Student: The target is PemK, a bacterial growth inhibitor, and the binder is an 85-residue minibinder.

Target sequence: MGKFAISRASLRVGEVVLVSFPFSNLQGQKVRPALVLAKAELDDIILCQITSRPYTSKLAIRIRLDDFTKGSLPVVSYVRPNKLFTANSSIIKKTAGQLTLTVTKSILKSVRSLFIL

Starting binder: MTLEELKQAVEDRGGSFEVYLVEFENDDPSENEDIYMLFVFEDGKPVVVQINGKEKYDTEEEALAARDEAYKLELEEALKILDNQ

Predicted structure:
């Protein structure tokens, strides 16, 4: 992969990234999609899960090909604003795409709404 | 030119074709999907690669064959460019 691997300095809110989970044993790379929501201290990032199935939960946000400014995912996908996690940027293998600013802002609004007092 | 020499030449131009197993983890594990994708990186950004209109694969074997075809197509294009000089 040489010098074209993604660095953490290029990560942006609204990027769809492919993250590794421990003990990948595939000849290629085994990754899962996630959405970058925020940068945190010490090269940590805050992400949320992306799934391929609609759920009975009303929090899932469908993302379509038109919601990407760059890249794509192979199936219609759902961002889960309530499935947050923090990880070190070193687990990010590649970026898969970037969501539009409009969709990204909508997702962030949904995330903020989880914390209504 | 061998496939390995072609792969090195493409990498020397700053490109690469990579196969990724993209796992979609769902709330019901029986609905999890594993999809192989072929990516090319251009200027440090991923572009999903279509080979004959196909961009996702059900098996690693299919995805690796598509990667080899992608390299073969790059070689054919490079040879056409050299022939035009």
């Amino acid at each position: 992969m040489g010098k074209f691997a993604i660095s953490r300095a290029s990560l942006r809110v609204g990027e769809v990234v492919l993250v590794s989970f421990p003990f990948s044993n595939l000849q290629g790379q085994k990754v899962r999609p996630a959405l970058v929501l925020a940068k945190a201290e010490l090269d940590d990032i805050i992400l949320c899960q992306i799934t391929s199935r609609p759920y009975t939960s009303k929090l899932a946000i469908r993302i379509r090909l038109d919601d990407f400014t760059k890249g794509s995912l192979p199936v219609v996908s759902y961002v889960r604003p309530n499935k947050l996690f923090t990880a070190n940027s070193s687990i990010i293998k590649k970026t898969a795409g970037q969501l539009t600013l409009t969709v990204t802002k909508s997702i962030l609004k949904s995330v903020r709404s989880l914390f209504i007092l | 030119m061998t496939l390995e020499e072609l792969k090195q030449a493409v990498e020397d131009r700053g490109g690469s074709f990579e196969v990724y197993l993209v796992e979609f983890e769902n709330d019901d594990p029986s609905e999890n999907e594993d999809i192989y994708m072929l990516f090319v990186f251009e200027d440090g950004k991923p572009v999903v690669v279509q080979i004959n209109g196909k961009e996702k694969y059900d098996t690693e074997e299919e995805a690796l064959a598509a990667r080899d075809e992608a390299y073969k197509l790059e070689l054919e294009e490079a040879l056409k460019i050299l022939d035009n000089q």

What does the site look like?

Tutor: The binder's first strand pairs with the target's backbone at Gln29 and Val31. Around this, the target offers nonpolar Leu18, Pro33, Pro74 and Val75, bordered by lysines and arginines. All the structures and outcomes here are computed predictions, untested by experiment. Each variant is compared with the parent sequence, the best design so far, and all mutations are in the binder.

Student: What happens with leucine in place of Val19 and tyrosine in place of Ile35?

Tutor: This ranks far better and becomes the parent sequence. On the second strand, Ile35 rests against target Val75, whereas tyrosine's hydroxyl allows a hydrogen bond to target Ser52. On the first, Val19 grazes target Gln29, and leucine has no lasting contact. The pose also shifts, bringing binder Met37 and Phe39 onto target Val75 and Pro74, so neither mutation can take sole credit.

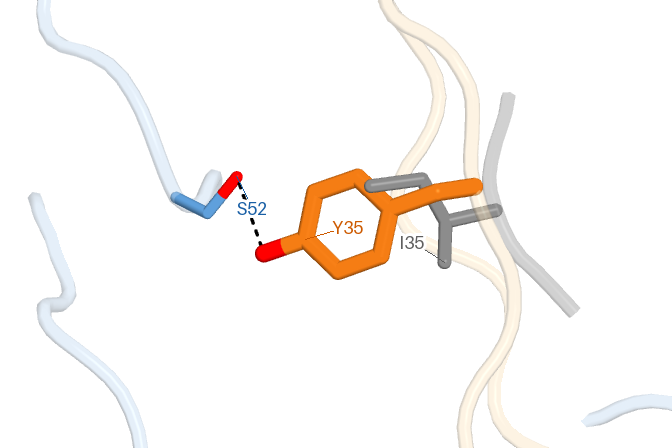
Tyrosine in place of Ile35 near target Ser52, with the old binder laid onto the new pose, the old side chain gray, the new orange and the target blue. These views use one predicted model apiece and draw its polar contacts as dashes; the text counts only contacts that most of the models share.

Student: And leucine in place of Asn26, with tyrosine in place of Glu33?

Tutor: The pair is predicted to weaken binding greatly. Loop residue Asn26 only brushes target Tyr55, and leucine finds no stable partner. Second-strand position 33 has none before or after. The contacts don't explain this loss.

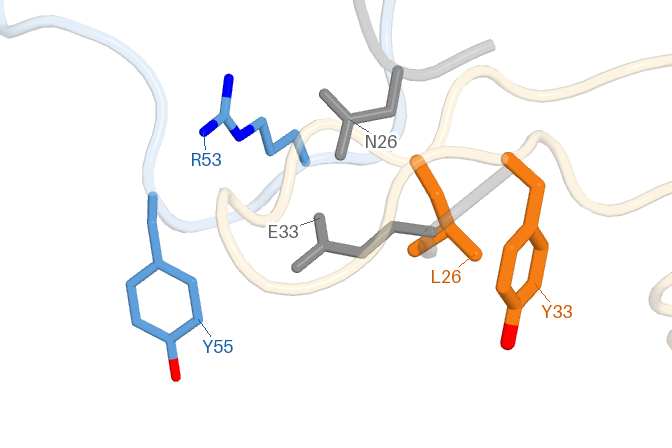
Leucine in place of Asn26 and tyrosine in place of Glu33, with target Arg53 and Tyr55.

Student: What about serine in place of Val22 and glutamate in place of Pro46?

Tutor: That ranks far worse. In the parent sequence, first-strand Val22 sits against target Val31, and loop residue Pro46 against target Ser72 and Pro74. The variant cannot be placed reliably, perhaps because polar groups suit these largely nonpolar surfaces poorly.

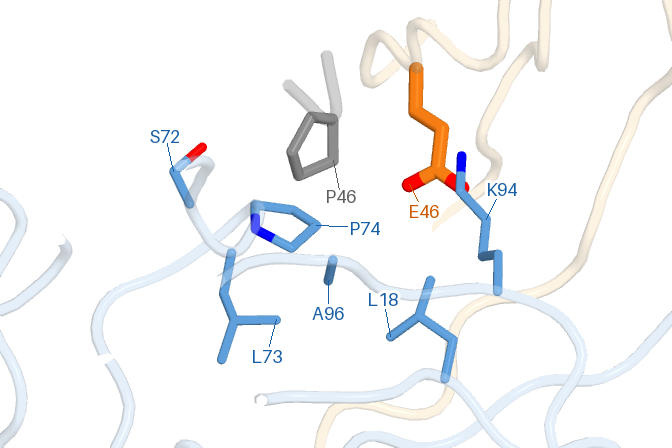
Glutamate in place of Pro46, with target Ser72, Pro74 and nearby residues.

Student: How about phenylalanine in place of Tyr20, tyrosine in place of Asp58 and glutamine in place of Glu74?

Tutor: The ranking is essentially unchanged, so the parent sequence stays. On the first strand, phenylalanine keeps tyrosine's contacts with target Leu18, Val31 and Lys94 and adds Lys93, suggesting that the hydroxyl is dispensable. Binder positions 58, in a loop, and 74, in the second helix, never steadily engage the target.

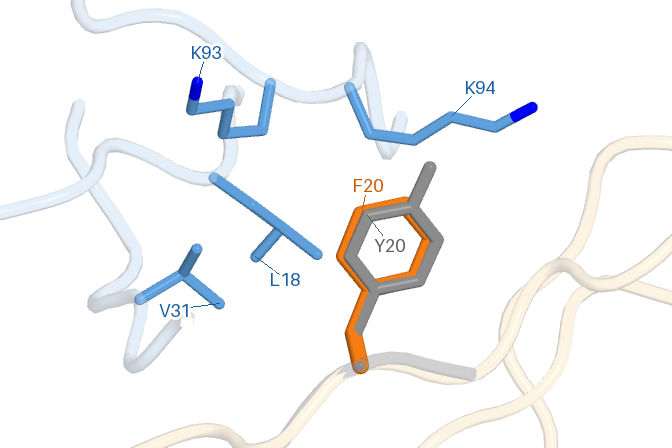
Phenylalanine in place of Tyr20, with target Leu18, Val31, Lys93 and Lys94.

Student: Suppose we have aspartate in place of Glu23, phenylalanine in place of Tyr36 and glutamate in place of Lys45?

Tutor: Predicted binding weakens sharply, and no dependable pose emerges. First-strand Glu23 pairs with the backbone of target Val31 and forms a salt bridge to target Lys30, which shorter aspartate may struggle to reach. But second-strand Tyr36 also leans on that lysine, and loop residue Lys45 skims target Gly71 and Ser72, so the cause isn't isolated.

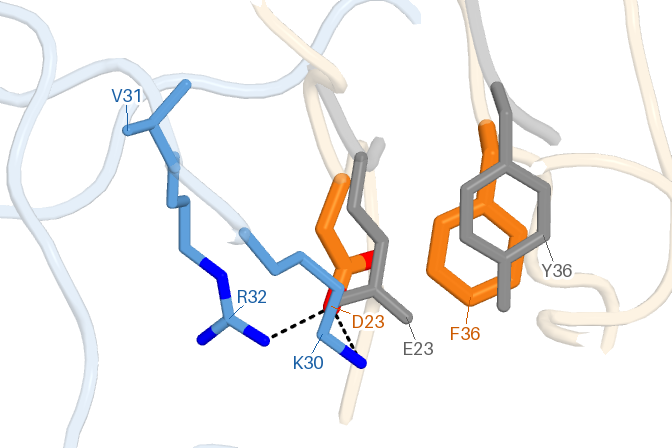
Aspartate in place of Glu23 and phenylalanine in place of Tyr36, with target Lys30, Val31 and Arg32.

Student: What comes of leucine in place of Lys45 and lysine in place of Leu64?

Tutor: This variant ranks far worse. Leu64, in the second helix, meets target Leu26; lysine loses that nonpolar contact, plausibly because its charge is a poor match. Binder position 45 gives up only a glancing touch. The pose shifts too, breaking the hydrogen bond from binder Tyr35 to target Ser52.

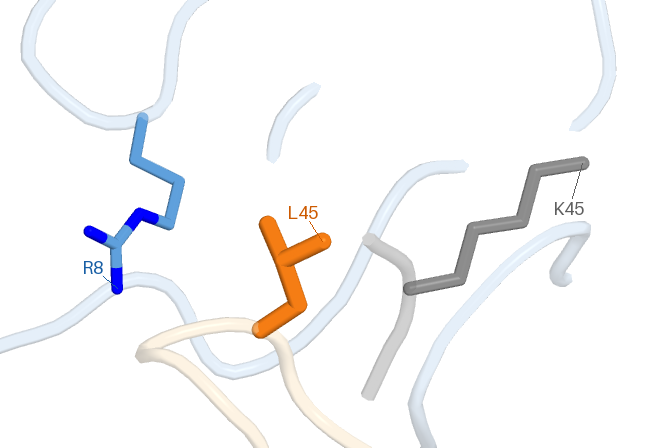
Leucine in place of Lys45, with target Arg8 and the old binder laid onto the new pose.

Student: And phenylalanine in place of both Leu21 and Tyr35?

Tutor: It ranks worse. First-strand position 21 keeps its packing against target Lys30 and its backbone bond to target Val31. Binder Phe35, lacking a hydroxyl, trades the bond to target Ser52 for packing against Pro74 and Val75 as the pose moves. That hydroxyl may matter, though either mutation could contribute.

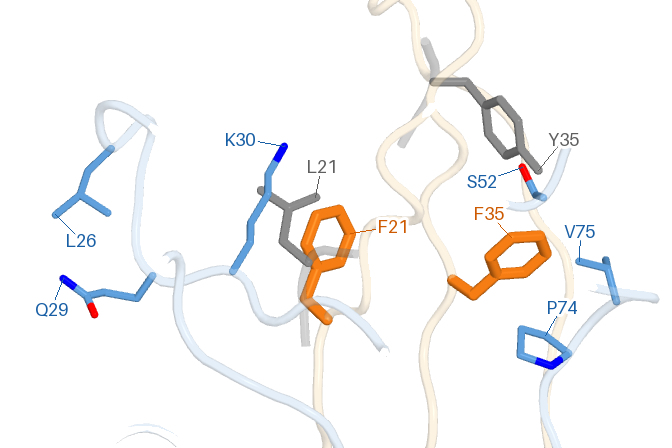
Phenylalanine in place of Leu21 and Tyr35, with target residues including Lys30, Ser52, Pro74 and Val75.

Student: What about phenylalanine in place of Tyr20 with leucine in place of Tyr35?

Tutor: Together they are predicted to weaken binding. Binder Phe20 keeps the old ring's partners, while Leu35 touches target Pro74 in a shifted pose and cannot hydrogen-bond to target Ser52. Since Phe20 appears tolerated in the earlier variant, leucine is the likelier cause.

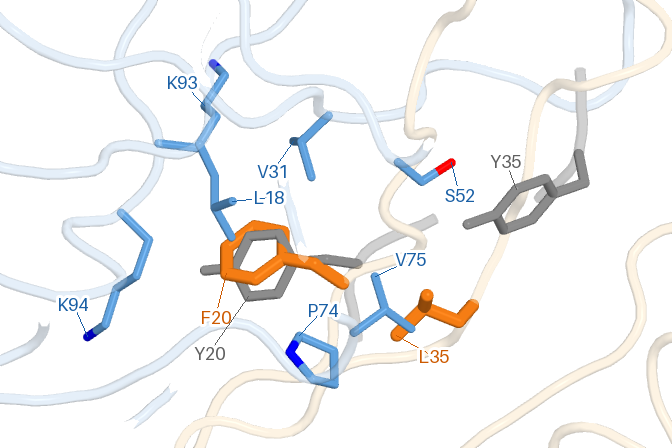
Phenylalanine in place of Tyr20 and leucine in place of Tyr35, with target residues including Leu18, Ser52 and Pro74.

Student: How does tyrosine in place of Phe24 fare with isoleucine in place of Tyr35?

Tutor: The combination ranks worse. First-strand Phe24 lies against target Pro33, Ser52 and Val75. Tyrosine retains these, adds target Ile50 and Thr51, and hydrogen-bonds to target Ser77. Isoleucine, however, loses the bond to target Ser52 and finds nothing steady instead. Either that loss outweighs the additions, or the extra hydroxyl has a cost of its own.

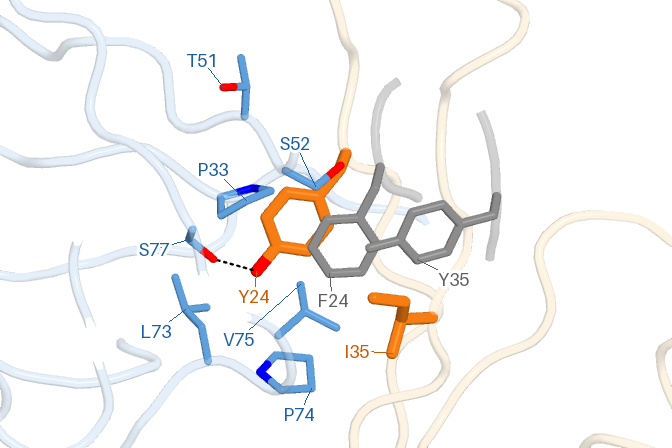
Tyrosine in place of Phe24 and isoleucine in place of Tyr35, with target residues including Pro33, Ser52 and Ser77.

Student: And aspartate in place of Glu23, leucine in place of Phe24 and glutamate in place of Asp27?

Tutor: That ranks far worse, with no trustworthy placement. The parent sequence uses Glu23 and loop residue Asp27 for salt bridges to target Lys30 and Arg80, while Phe24 covers target Pro33 and Val75. Every mutation preserves charge, so reach and shape probably matter along this stretch.

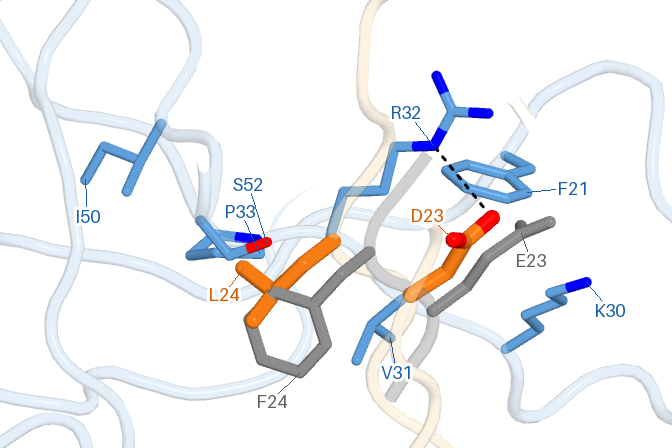
Aspartate in place of Glu23 and leucine in place of Phe24, with target residues including Lys30, Arg32 and Pro33.

Student: What does glutamate in place of Tyr20 do alongside isoleucine in place of Pro46?

Tutor: Binding is predicted to weaken. Glutamate gains salt bridges to target Lys93 and Lys94 but gives up the ring's contacts with target Leu18 and Val31. The pose shifts, and binder position 46 moves from target Ser72 and Pro74 to Lys94. Charge pairing may be a poor substitute for nonpolar packing here.

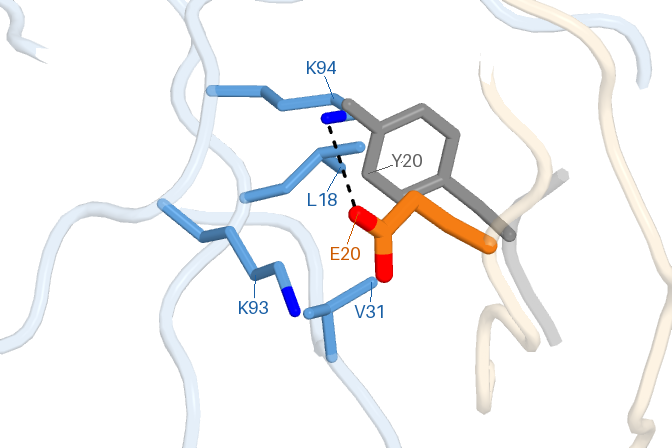
Glutamate in place of Tyr20, with target Leu18, Val31, Lys93 and Lys94.

Student: What about histidine in place of Tyr20 and glutamate in place of Phe41?

Tutor: This ranks far worse, and its pose is uncertain. Both original rings touch target Leu18 and Lys94, with second-strand Phe41 also reaching target Ala96. Making both more polar probably deprives that patch of its hydrophobic cover.

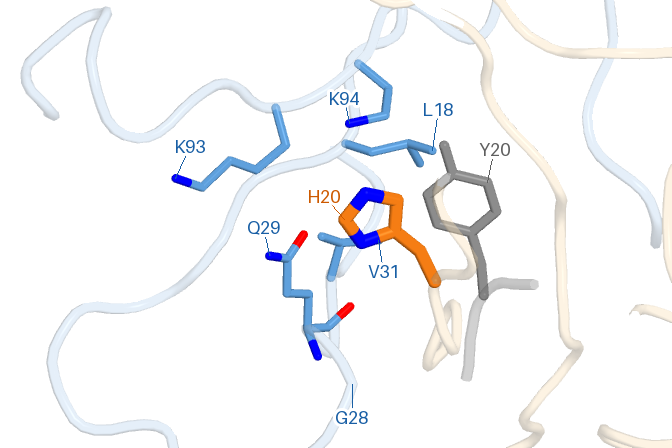
Histidine in place of Tyr20, with target residues including Leu18, Val31 and Lys94.

Student: And glycine in place of Lys45 with isoleucine in place of Val49?

Tutor: The variant ranks worse. Glycine drops a faint contact with target Gly71 and Ser72, and third-strand position 49 has no regular partner either way. Binder Tyr36 also leaves target Lys30. A more flexible loop could be responsible, but the contacts explain little.

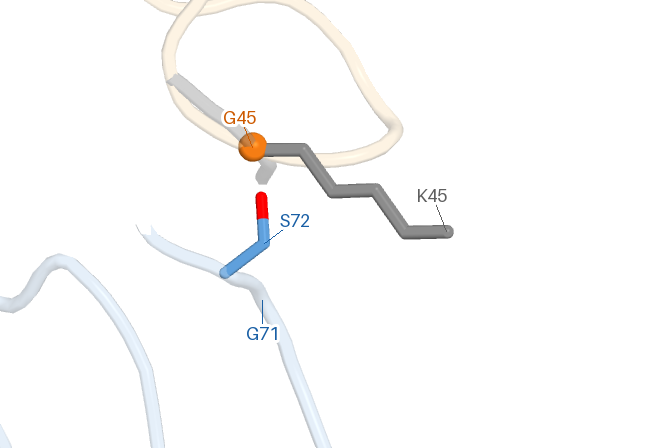
Glycine in place of Lys45, with target Gly71 and Ser72.

Student: How about methionine in place of Glu18, glutamate in place of Asp27 and serine in place of Leu64?

Tutor: These are predicted to weaken binding greatly. Neutral methionine loses first-strand Glu18's salt bridge to target Lys94, and small serine scarcely reaches target Leu26, where leucine packs. Binder Glu27 keeps the bridge to target Arg80 and adds a hydrogen bond to target Thr56, so the other two mutations look more suspect.

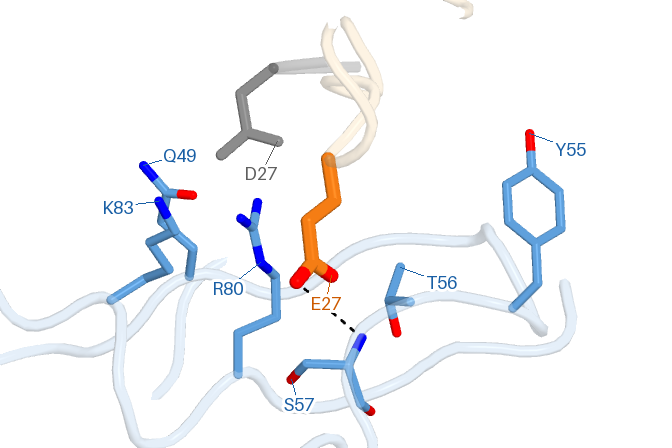
Glutamate in place of Asp27, with target residues including Tyr55, Thr56 and Arg80.

Student: What happens with leucine in place of Asn26 and aspartate in place of Phe41?

Tutor: It ranks worse. Aspartate abandons the ring's packing against target Leu18, Lys94 and Ala96, while leucine loses a marginal touch on target Tyr55. Binder Tyr20 also comes off target Leu18. Lost nonpolar contact is a plausible cause, though both variants carrying binder Leu26 fall behind.

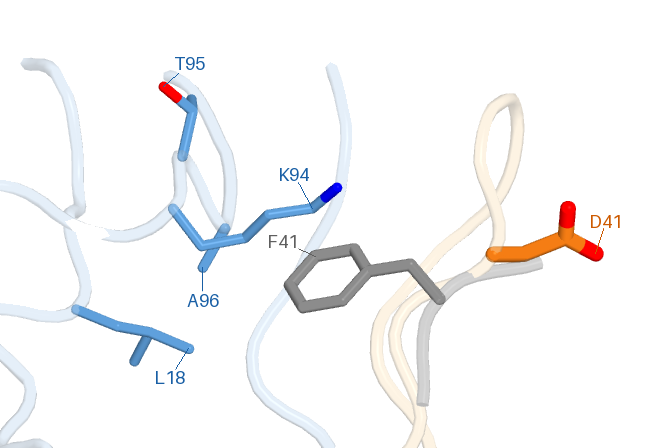
Aspartate in place of Phe41, with target Leu18, Lys94, Thr95 and Ala96.

Student: And tyrosine in place of Leu21 with histidine in place of Glu31?

Tutor: That pair ranks far worse and yields no reliable pose. Binder Leu21 lies against target Lys30 within the paired strand, while loop residue Glu31 has no persistent contact. Both variants with a ring at binder position 21 lose ground, hinting that bulk is unwelcome there, though neither isolates it.

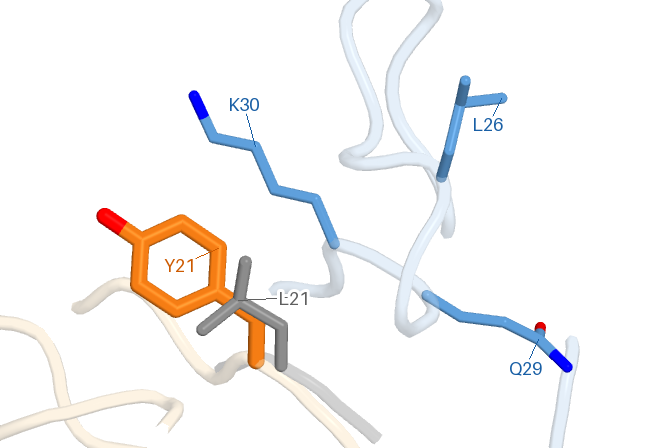
Tyrosine in place of Leu21, with target Leu26, Gln29 and Lys30.

Student: What about phenylalanine in place of Tyr20, tyrosine in place of Asp34 and valine in place of Ala70?

Tutor: This is predicted to strengthen binding greatly and becomes the parent sequence. Phenylalanine keeps target Leu18, Val31 and Lys94 and adds Gln29 and Lys93. Binder positions 34, in the second strand, and 70, in the second helix, lack steady target contacts before and after.

The pose shifts: binder Leu21 gains a backbone bond to target Gln29, and binder Phe24 reaches target Pro74. Binder Tyr35 loses its bond to target Ser52, so that bond seems inessential. Phe20 brings no gain in the earlier combinations, so its companions may help indirectly, but the contacts don't show how.

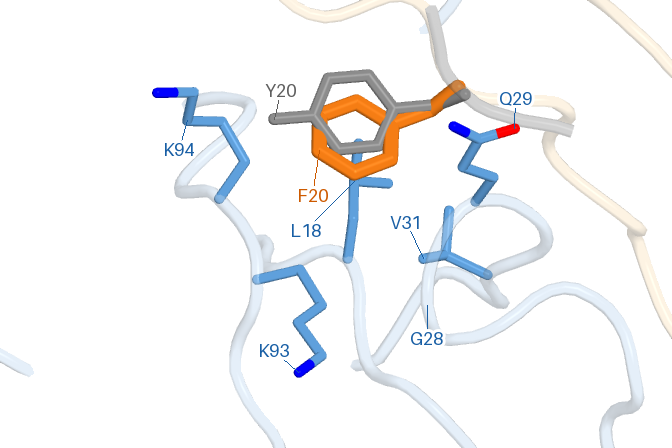
Phenylalanine in place of Tyr20, with target residues including Leu18, Gln29, Val31 and Lys94.

Student: Which design is best overall?

Tutor: That one, which ranks far better than the start and carries Leu19, Phe20, Tyr34, Tyr35 and Val70.

Final binder: MTLEELKQAVEDRGGSFELFLVEFENDDPSENEYYYMLFVFEDGKPVVVQINGKEKYDTEEEALAARDEVYKLELEEALKILDNQ

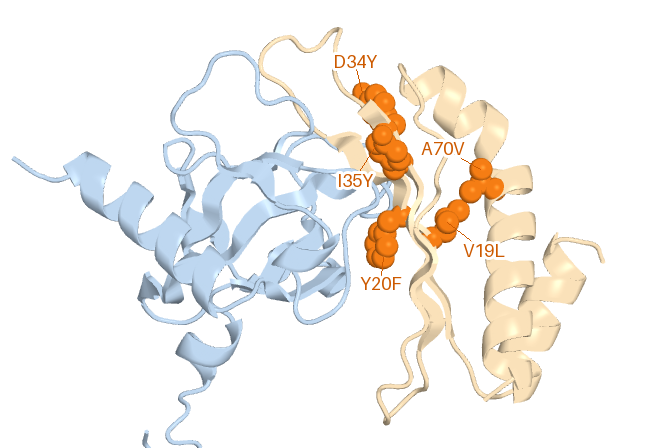
The final complex, with the target pale blue, the binder pale orange and side chains that differ from the start as orange spheres.

Student: So what does this target want from a binder?

Tutor: The predictions favor a strand that pairs with target Gln29 and Val31 through binder Leu21 and Glu23, supported by nonpolar side chains. Binder Phe20, Val22, Met37 and Phe39 gather around target Leu18, while binder Phe24 and Tyr35 cover target Pro74 and Val75.

Around that core, they favor acids facing positive charges: binder Glu18 meets target Lys94, Glu23 and Glu60 meet target Lys30, Glu25 meets target Arg32, Asp27 meets target Arg80, and Glu33 meets target Arg53. Binder Asn26 supplies a polar group for hydrogen bonds to target Ser52 and Arg53.

They disfavor charges replacing nonpolar or aromatic residues at binder positions 20, 41, 46 and 64, a shorter acid at 23, rings at 21, leucine at 26 and giving up tyrosine at 35. Because every variant combines mutations, each of these preferences remains an inference.